The starting design is an 87-residue minibinder against a YgjP-like metallopeptidase domain-containing protein from Demequina. Structures and binding effects here are all computed; no binder was made or assayed.

Target sequence: MRGGFSNSSHTVLDMPRTNAEYRSGATAPEYTLTRKRMRTIRLRVVPPTGELKVSAPHATSVARIDAFVASKTRWIAARRAEIEGMAPRLEHGVQAEACREELEAWLEDLLPHWCERFGVEQPHISLRIMRSQWGSCRAATQRITLNLELARRGHDMAEYVLVHELSHLLEMNHGPRFYALMDRHLPDWRERKARLGRL

Starting design: MKLFKDEDGEVFKPSEHTGGLGPEIPDEVVEKARNKEPLTEEDIEAAEVISDITPEFFAEAIRLVLAAGLDLQAKYIFFDGLEIVEE

Co-folded model of the target and the binder:
Amino acid sequence: MRGGFSNSSHTVLDMPRTNAEYRSGATAPEYTLTRKRMRTIRLRVVPPTGELKVSAPHATSVARIDAFVASKTRWIAARRAEIEGMAPRLEHGVQAEACREELEAWLEDLLPHWCERFGVEQPHISLRIMRSQWGSCRAATQRITLNLELARRGHDMAEYVLVHELSHLLEMNHGPRFYALMDRHLPDWRERKARLGRL
Amino acid sequence: MKLFKDEDGEVFKPSEHTGGLGPEIPDEVVEKARNKEPLTEEDIEAAEVISDITPEFFAEAIRLVLAAGLDLQAKYIFFDGLEIVEE
Repeated sequence: MRGGFSNSSHTVLDMPRTNAEYRSGATAPEYTLTRKRMRTIRLRVVPPTGELKVSAPHATSVARIDAFVASKTRWIAARRAEIEGMAPRLEHGVQAEACREELEAWLEDLLPHWCERFGVEQPHISLRIMRSQWGSCRAATQRITLNLELARRGHDMAEYVLVHELSHLLEMNHGPRFYALMDRHLPDWRERKARLGRL
Repeated sequence: MKLFKDEDGEVFKPSEHTGGLGPEIPDEVVEKARNKEPLTEEDIEAAEVISDITPEFFAEAIRLVLAAGLDLQAKYIFFDGLEIVEE
């Protein structure tokens, strides 16, 4: 199971007339393999190092897993380049407070503007470091939480997330009515979502 | 009664959960929680949850939101710093 994991230096040179994929420690990326009860191979590129973690079904051969990983080399490189460009993870302290101040300054104009556009009273806004989400909404208590990281991603990203969470005050579910609100108020929201990316 | 407590110390009912912008918990995982099947580390990974939580805590949080009748919102739980507390 783990035999090819830590020393994946193998090269397959038996390809006289085809473009068969090679598995090589020099050309095939190293990865950590975990066998699980699952249906497919899953590949993750993990911040901050860009290390590869693979989860695979118990029955999937190491050769097939190696071939799968090798087939994703361009995707892996792109993800690693993205990770290399990322700022260090935001932590509590001076940087987080600077982000709070910046985001608060943006919200002085954004929040009244968008609440008027939506026809809602201004909700309570909490600004926090959030590891898995850009924002959240508790519509029953009219509370919206925004990720402090948005201050580092830009004003138009913070606006997008705010509009998304305000839409939840009117439509709880990500259904057709929710997306109609997004299309109406922020027609370029899909472009903003693509640029915001992952946490 | 069991309540959620977030990273900022705010206490709220599971019925007050709505959702947010982030990864979805897969339908298969939510259904396992609904059916009281044990959840696993693989289920946490499938949900793209970064927080250092146990499968038991993960399942309990999902089940509390489901018990509140919020089936669709159960896919969008914010786990960072989340605690389950008694009233």

The binder's third strand pairs with the target's backbone at Trp134, Gly135 and Cys137, setting binder Leu21 against target Trp134, Tyr160, Val161 and His164. Binder Asp6, Asp8 and Glu10 form salt bridges with target Arg138, Arg128 and Arg143, respectively, while the fourth helix rests on the target's Met172–His174 loop. Each mutant is compared with the reference, the best design so far.

## Mutant 1

Changing glycine 20 to tyrosine makes predicted affinity fall sharply. This third-strand glycine lightly touches the target's Gly135, Ser136, His164, Glu165 and His168. The mutant has no reliable pose, probably because the ring cannot fit among them.

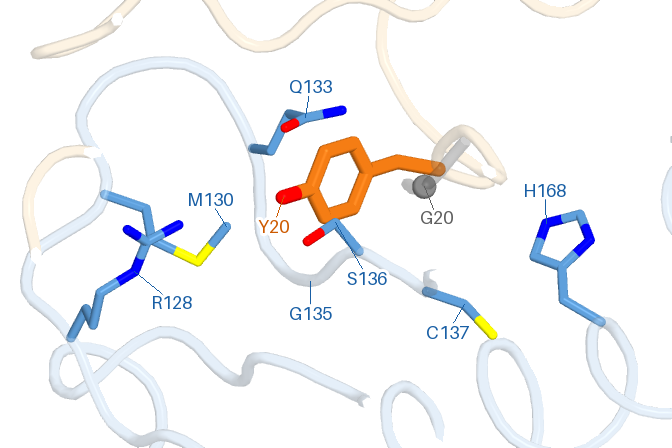
Glycine 20 to tyrosine, overlaid on the earlier pose near target Gln133, Ser136 and His168, with the old side chain gray, the new one orange and target residues blue. These views use one predicted model apiece and draw its polar contacts as dashes; the discussion ignores those that don't recur across predictions.

## Mutant 2

The edit of glycine 20 to asparagine scores far below the reference. Again the complex cannot be modelled with confidence. Since a smaller, polar residue also fails, the site may leave no room for a side chain.

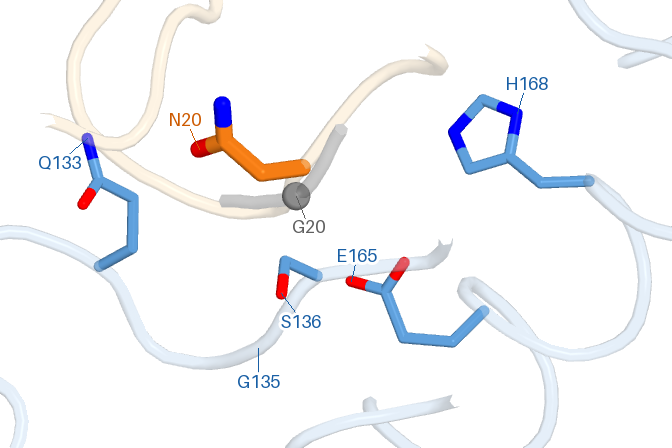
Glycine 20 to asparagine, with target Ser136, Glu165 and His168.

## Mutant 3

With leucine 72 to tyrosine, predicted affinity holds level. On the fourth helix, leucine packs against target Asn173. Tyrosine keeps that contact and adds packing and hydrogen bonds with target His174, while binder Asp80 reaches target Met130. These additions bring no evident benefit.

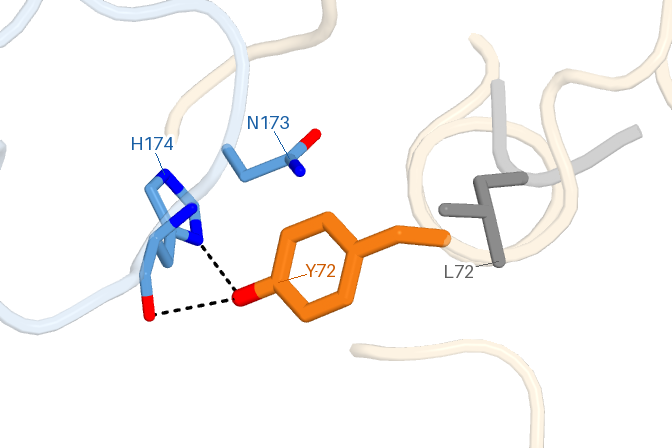
Leucine 72 to tyrosine, with target Asn173 and His174.

## Mutant 4

Predicted affinity falls on changing glutamate 16 to proline. The loop glutamate only grazes the target's Arg138, Ala140 and Thr141. The mutant's placement is uncertain; proline may restrict the backbone leading into the third strand.

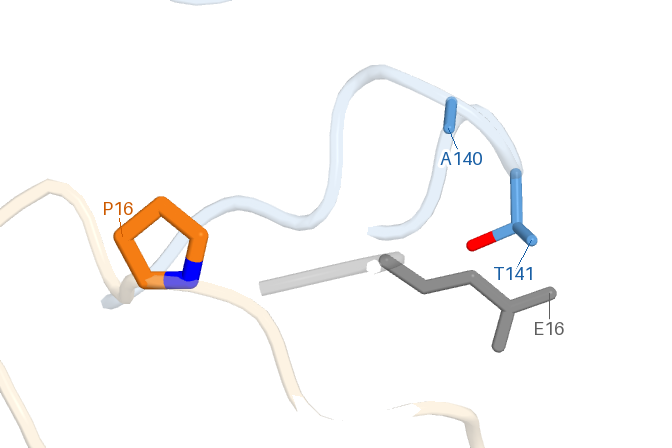
Glutamate 16 to proline, overlaid on the earlier pose beside target Ala140 and Thr141.

## Mutant 5

Changing glutamate 10 to lysine puts the mutant far below the reference. The second-strand glutamate packs against target Arg143 and forms a salt bridge with it. Lysine yields no dependable pose, plausibly because its positive charge is repelled by this arginine-rich surface.

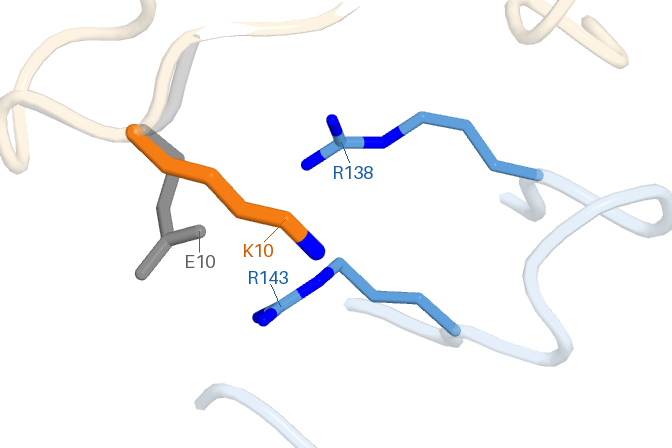
Glutamate 10 to lysine, overlaid on the earlier pose beside target Arg138 and Arg143.

## Mutant 6

The edit of threonine 18 to aspartate brings a large fall in predicted affinity. From the third strand, threonine packs against the target's Arg138, His168 and Met172 and hydrogen-bonds to the Ala139 backbone. No convincing pose emerges with aspartate, which lacks threonine's methyl group and may be costly to bury.

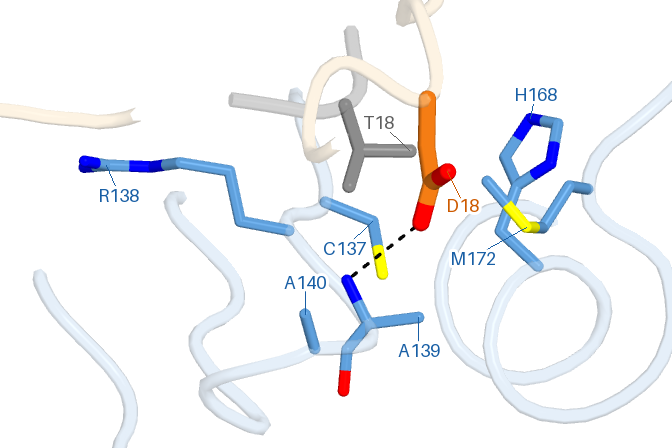
Threonine 18 to aspartate, with target Arg138, Ala139, His168 and Met172.

## Mutant 7

Predicted affinity rises sharply with leucine 72 to glutamate. Glutamate still packs against target Asn173 and adds a hydrogen bond to His174, although binder Glu10 loses its salt bridge with target Arg143. Tyrosine also bonded to His174, so that bond is an unlikely explanation; a flexible polar side chain may simply suit this polar loop. This mutant becomes the reference.

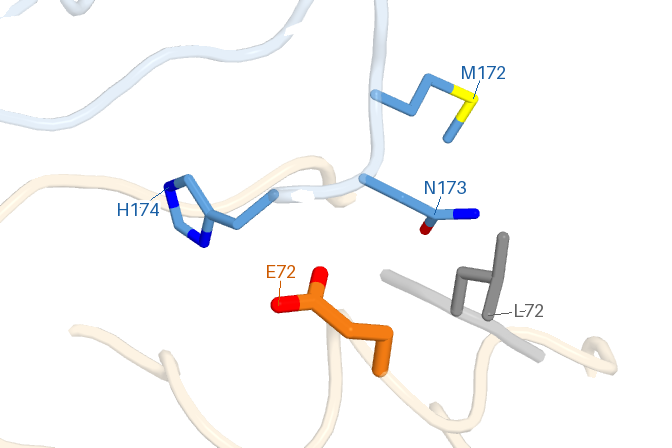
Leucine 72 to glutamate, with target Met172, Asn173 and His174.

## Mutant 8

With glycine 19 to isoleucine, the mutant scores far below the reference. The backbone pairing with target Cys137 survives, and isoleucine packs against target His168. However, the binder shifts, and its Thr18 loses the target's Ala139, His168 and Met172. The added bulk appears to displace its neighbour.

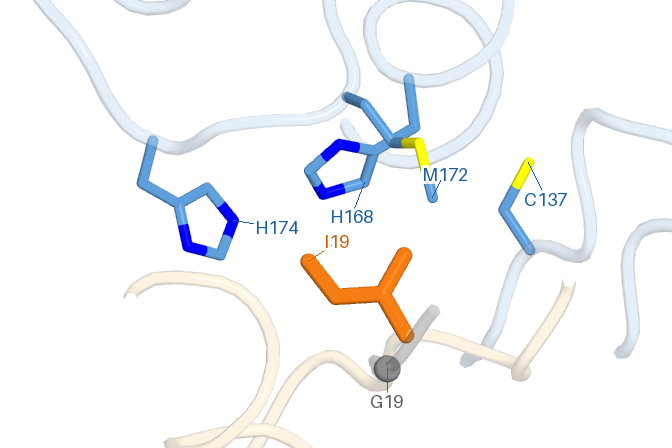
Glycine 19 to isoleucine, with target Cys137, His168 and Met172.

## Mutant 9

Changing phenylalanine 78 to leucine scores above the reference. This loop residue keeps its packing against the target's Met130 and Gln133 and now reaches Ser136 too. A branched aliphatic side chain may fit this patch more closely than a flat ring. The edit is carried forward alongside Glu72.

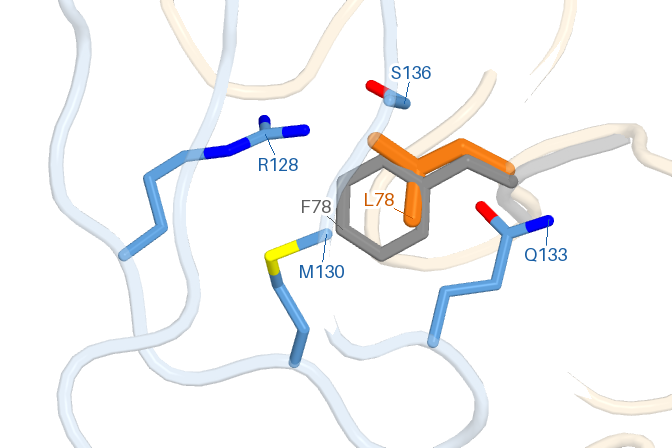
Phenylalanine 78 to leucine, with the old binder overlaid on the new pose near target Met130, Gln133 and Ser136.

## Mutant 10

The edit of glutamate 48 to histidine leaves predicted affinity about the same. This loop position loses its packing on target His10 and its salt bridge with Arg198, but keeps a backbone hydrogen bond to target Ser132. The glutamate side chain seems dispensable, and the reference stands.

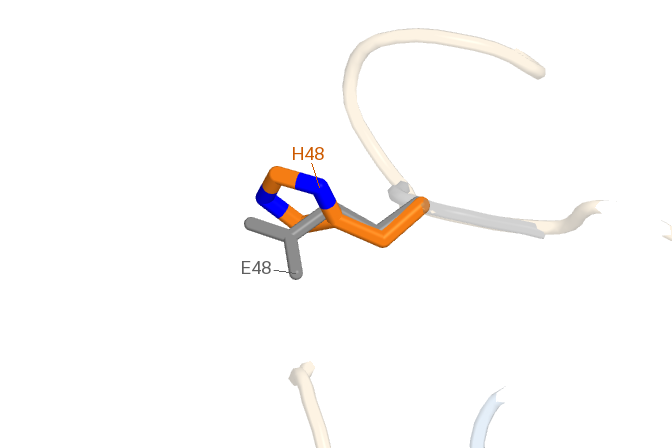
Glutamate 48 to histidine, with the old binder overlaid on the new pose and no target residue near enough to draw.

## Mutant 11

Changing glutamate 72 to lysine scores level with the reference. Packing on target Asn173 persists, but the His174 hydrogen bond goes. The binder shifts, and its Asp8 replaces Glu7 in the salt bridge with target Arg128. Negative charge at position 72 appears unnecessary.

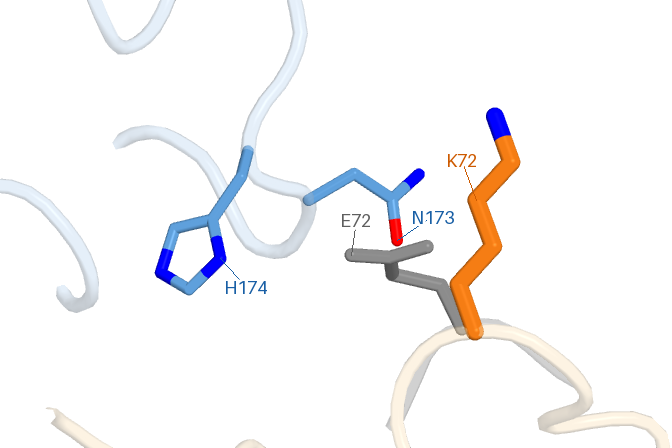
Glutamate 72 to lysine, with target Asn173 and His174.

## Mutant 12

Predicted affinity is essentially unchanged by aspartate 52 to methionine. Neither residue makes lasting contact with the target from this loop. The pose moves and binder Glu42 meets target Lys36, without apparent benefit.

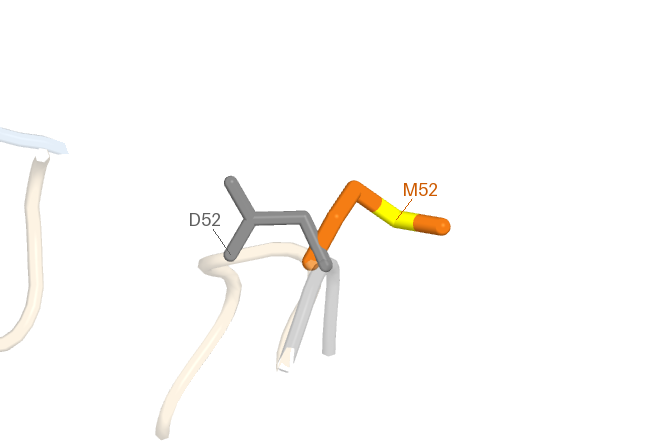
Aspartate 52 to methionine, with the old binder overlaid on the new pose and no target residue within drawing range.

## Mutant 13

With glutamate 7 to aspartate, the mutant scores on a par with the reference. Both residues pack against target Arg128 and form a salt bridge with it, so this loop seems to accommodate either length of acid.

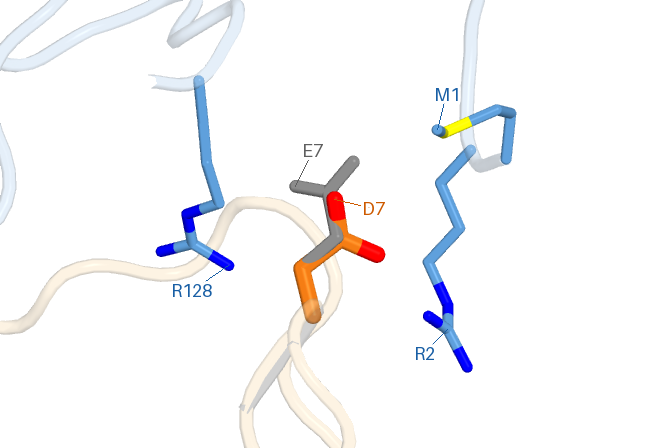
Glutamate 7 to aspartate, with the old binder overlaid on the new pose near target Met1, Arg2 and Arg128.

## Mutant 14

Changing glycine 22 to glutamate causes a steep fall in predicted affinity. The glycine, just past the third strand, brushes the target's Ser132 and Gln133. The mutant cannot be placed reliably, suggesting that the loop needs glycine's small size or backbone freedom.

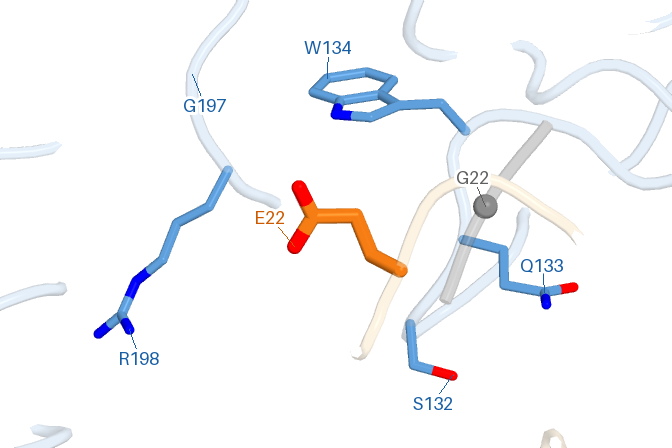
Glycine 22 to glutamate, with target Ser132, Gln133 and Trp134.

## Mutant 15

The edit of glutamine 73 to methionine scores below the reference. This fourth-helix position keeps its packing on target Met172 but loses its hydrogen bond to Asn173. As the binder shifts, its Glu72 releases target His174, while its Leu70 and Ile77 gain contacts with target Met172 and Gln133, respectively. Glutamine's amide probably helps seat the helix.

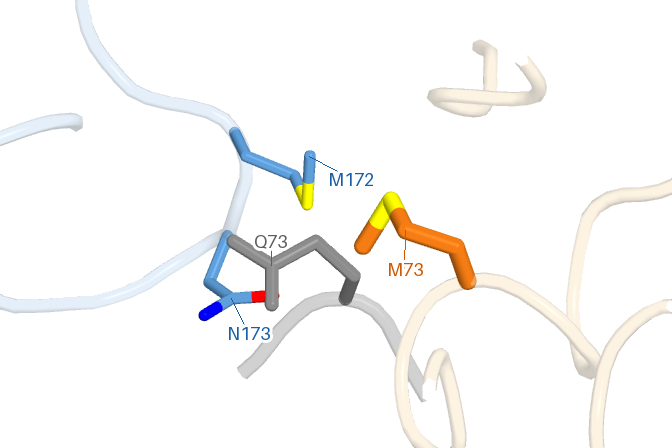
Glutamine 73 to methionine, with target Met172 and Asn173.

## Mutant 16

Predicted affinity stays level with glutamate 72 to glutamine. The pose shifts, keeping the packing on target Asn173 without the His174 hydrogen bond. Acidic, basic and neutral residues now perform alike here, consistent with a preference for a flexible polar side chain. Glu72 is retained.

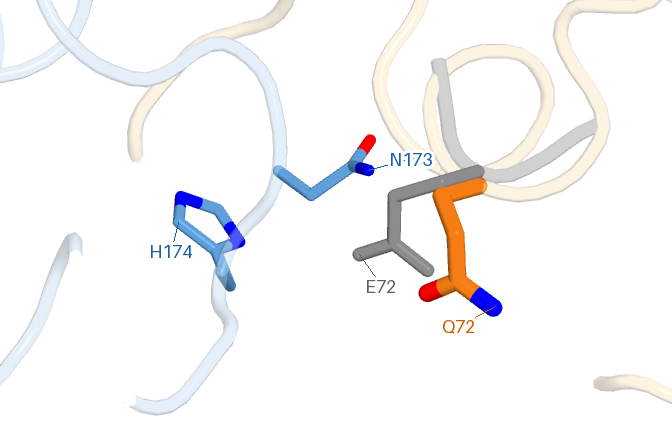
Glutamate 72 to glutamine, with target Asn173 and His174.

## Mutant 17

On changing histidine 17 to valine, predicted affinity rises. The loop histidine makes only glancing contact with the target's Arg138 and Met172, and valine only with Met172. Binder Glu16 gains a hydrogen bond to target Thr141. The benefit may be indirect, with valine favoring an extended backbone ahead of the third strand. Val17 joins the reference.

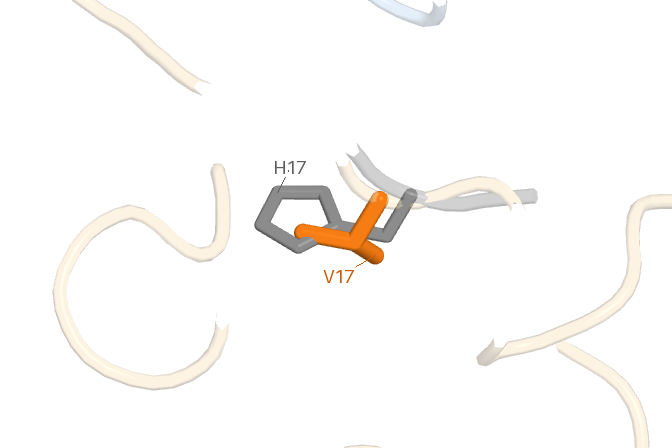
Histidine 17 to valine, with the old binder overlaid on the new pose and no target residue close enough to show.

## Mutant 18

Repeated in this new background, threonine 18 to aspartate scores far below the reference. Aspartate keeps the hydrogen bond to the target's Ala139 backbone and the packing on Met172, and gains Arg138. It loses the backbone pairing with Cys137 and the packing on Ala139 and His168. Binder Glu16 trades its bond to target Thr141 for packing on Ala140. Threonine's branched shape likely matters more than charge.

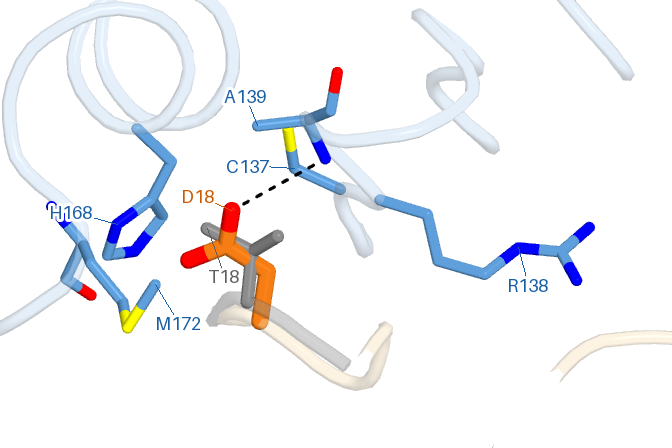
Threonine 18 to aspartate, with target Cys137, Arg138, Ala139, His168 and Met172.

## The final design

The best design combines histidine 17 to valine, leucine 72 to glutamate and phenylalanine 78 to leucine. It scores far above the start, with a confidently modelled interface.

Final sequence: MKLFKDEDGEVFKPSEVTGGLGPEIPDEVVEKARNKEPLTEEDIEAAEVISDITPEFFAEAIRLVLAAGLDEQAKYILFDGLEIVEE

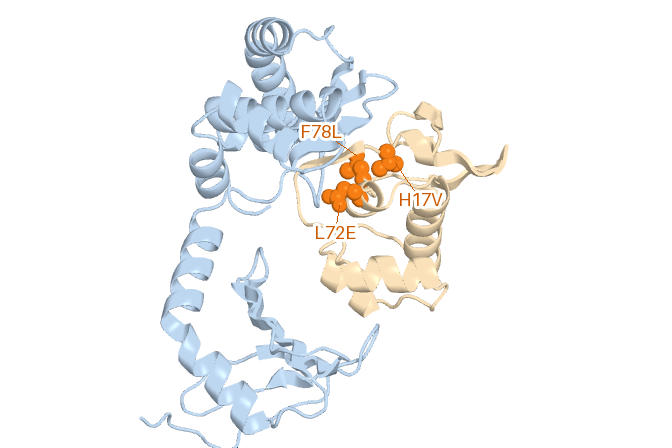
The whole final complex, with the target pale blue, the binder pale orange and side chains that differ from the start as orange spheres.

The predictions favor a slim binder strand paired with the target's Trp134–Cys137 backbone: threonine at 18 and glycine at 19 and 20, followed by glycine at 22. Binder Leu21 supplies hydrophobic packing against target Trp134, Tyr160 and Val161, although it was never varied. Just ahead of the strand, valine is preferred to histidine at 17.

Around this core, the predictions favor acidic residues facing the target's arginines, notably binder Glu10, with either acid serving at 7. Against the target's Met172–His174 loop, they favor a flexible polar residue at binder position 72 and a hydrogen-bonding glutamine at 73. Leucine at 78 suits the patch around target Met130. The changes to avoid are added side chains at binder positions 19, 20 and 22, aspartate at 18, proline at 16, methionine at 73 and positive charge at 10.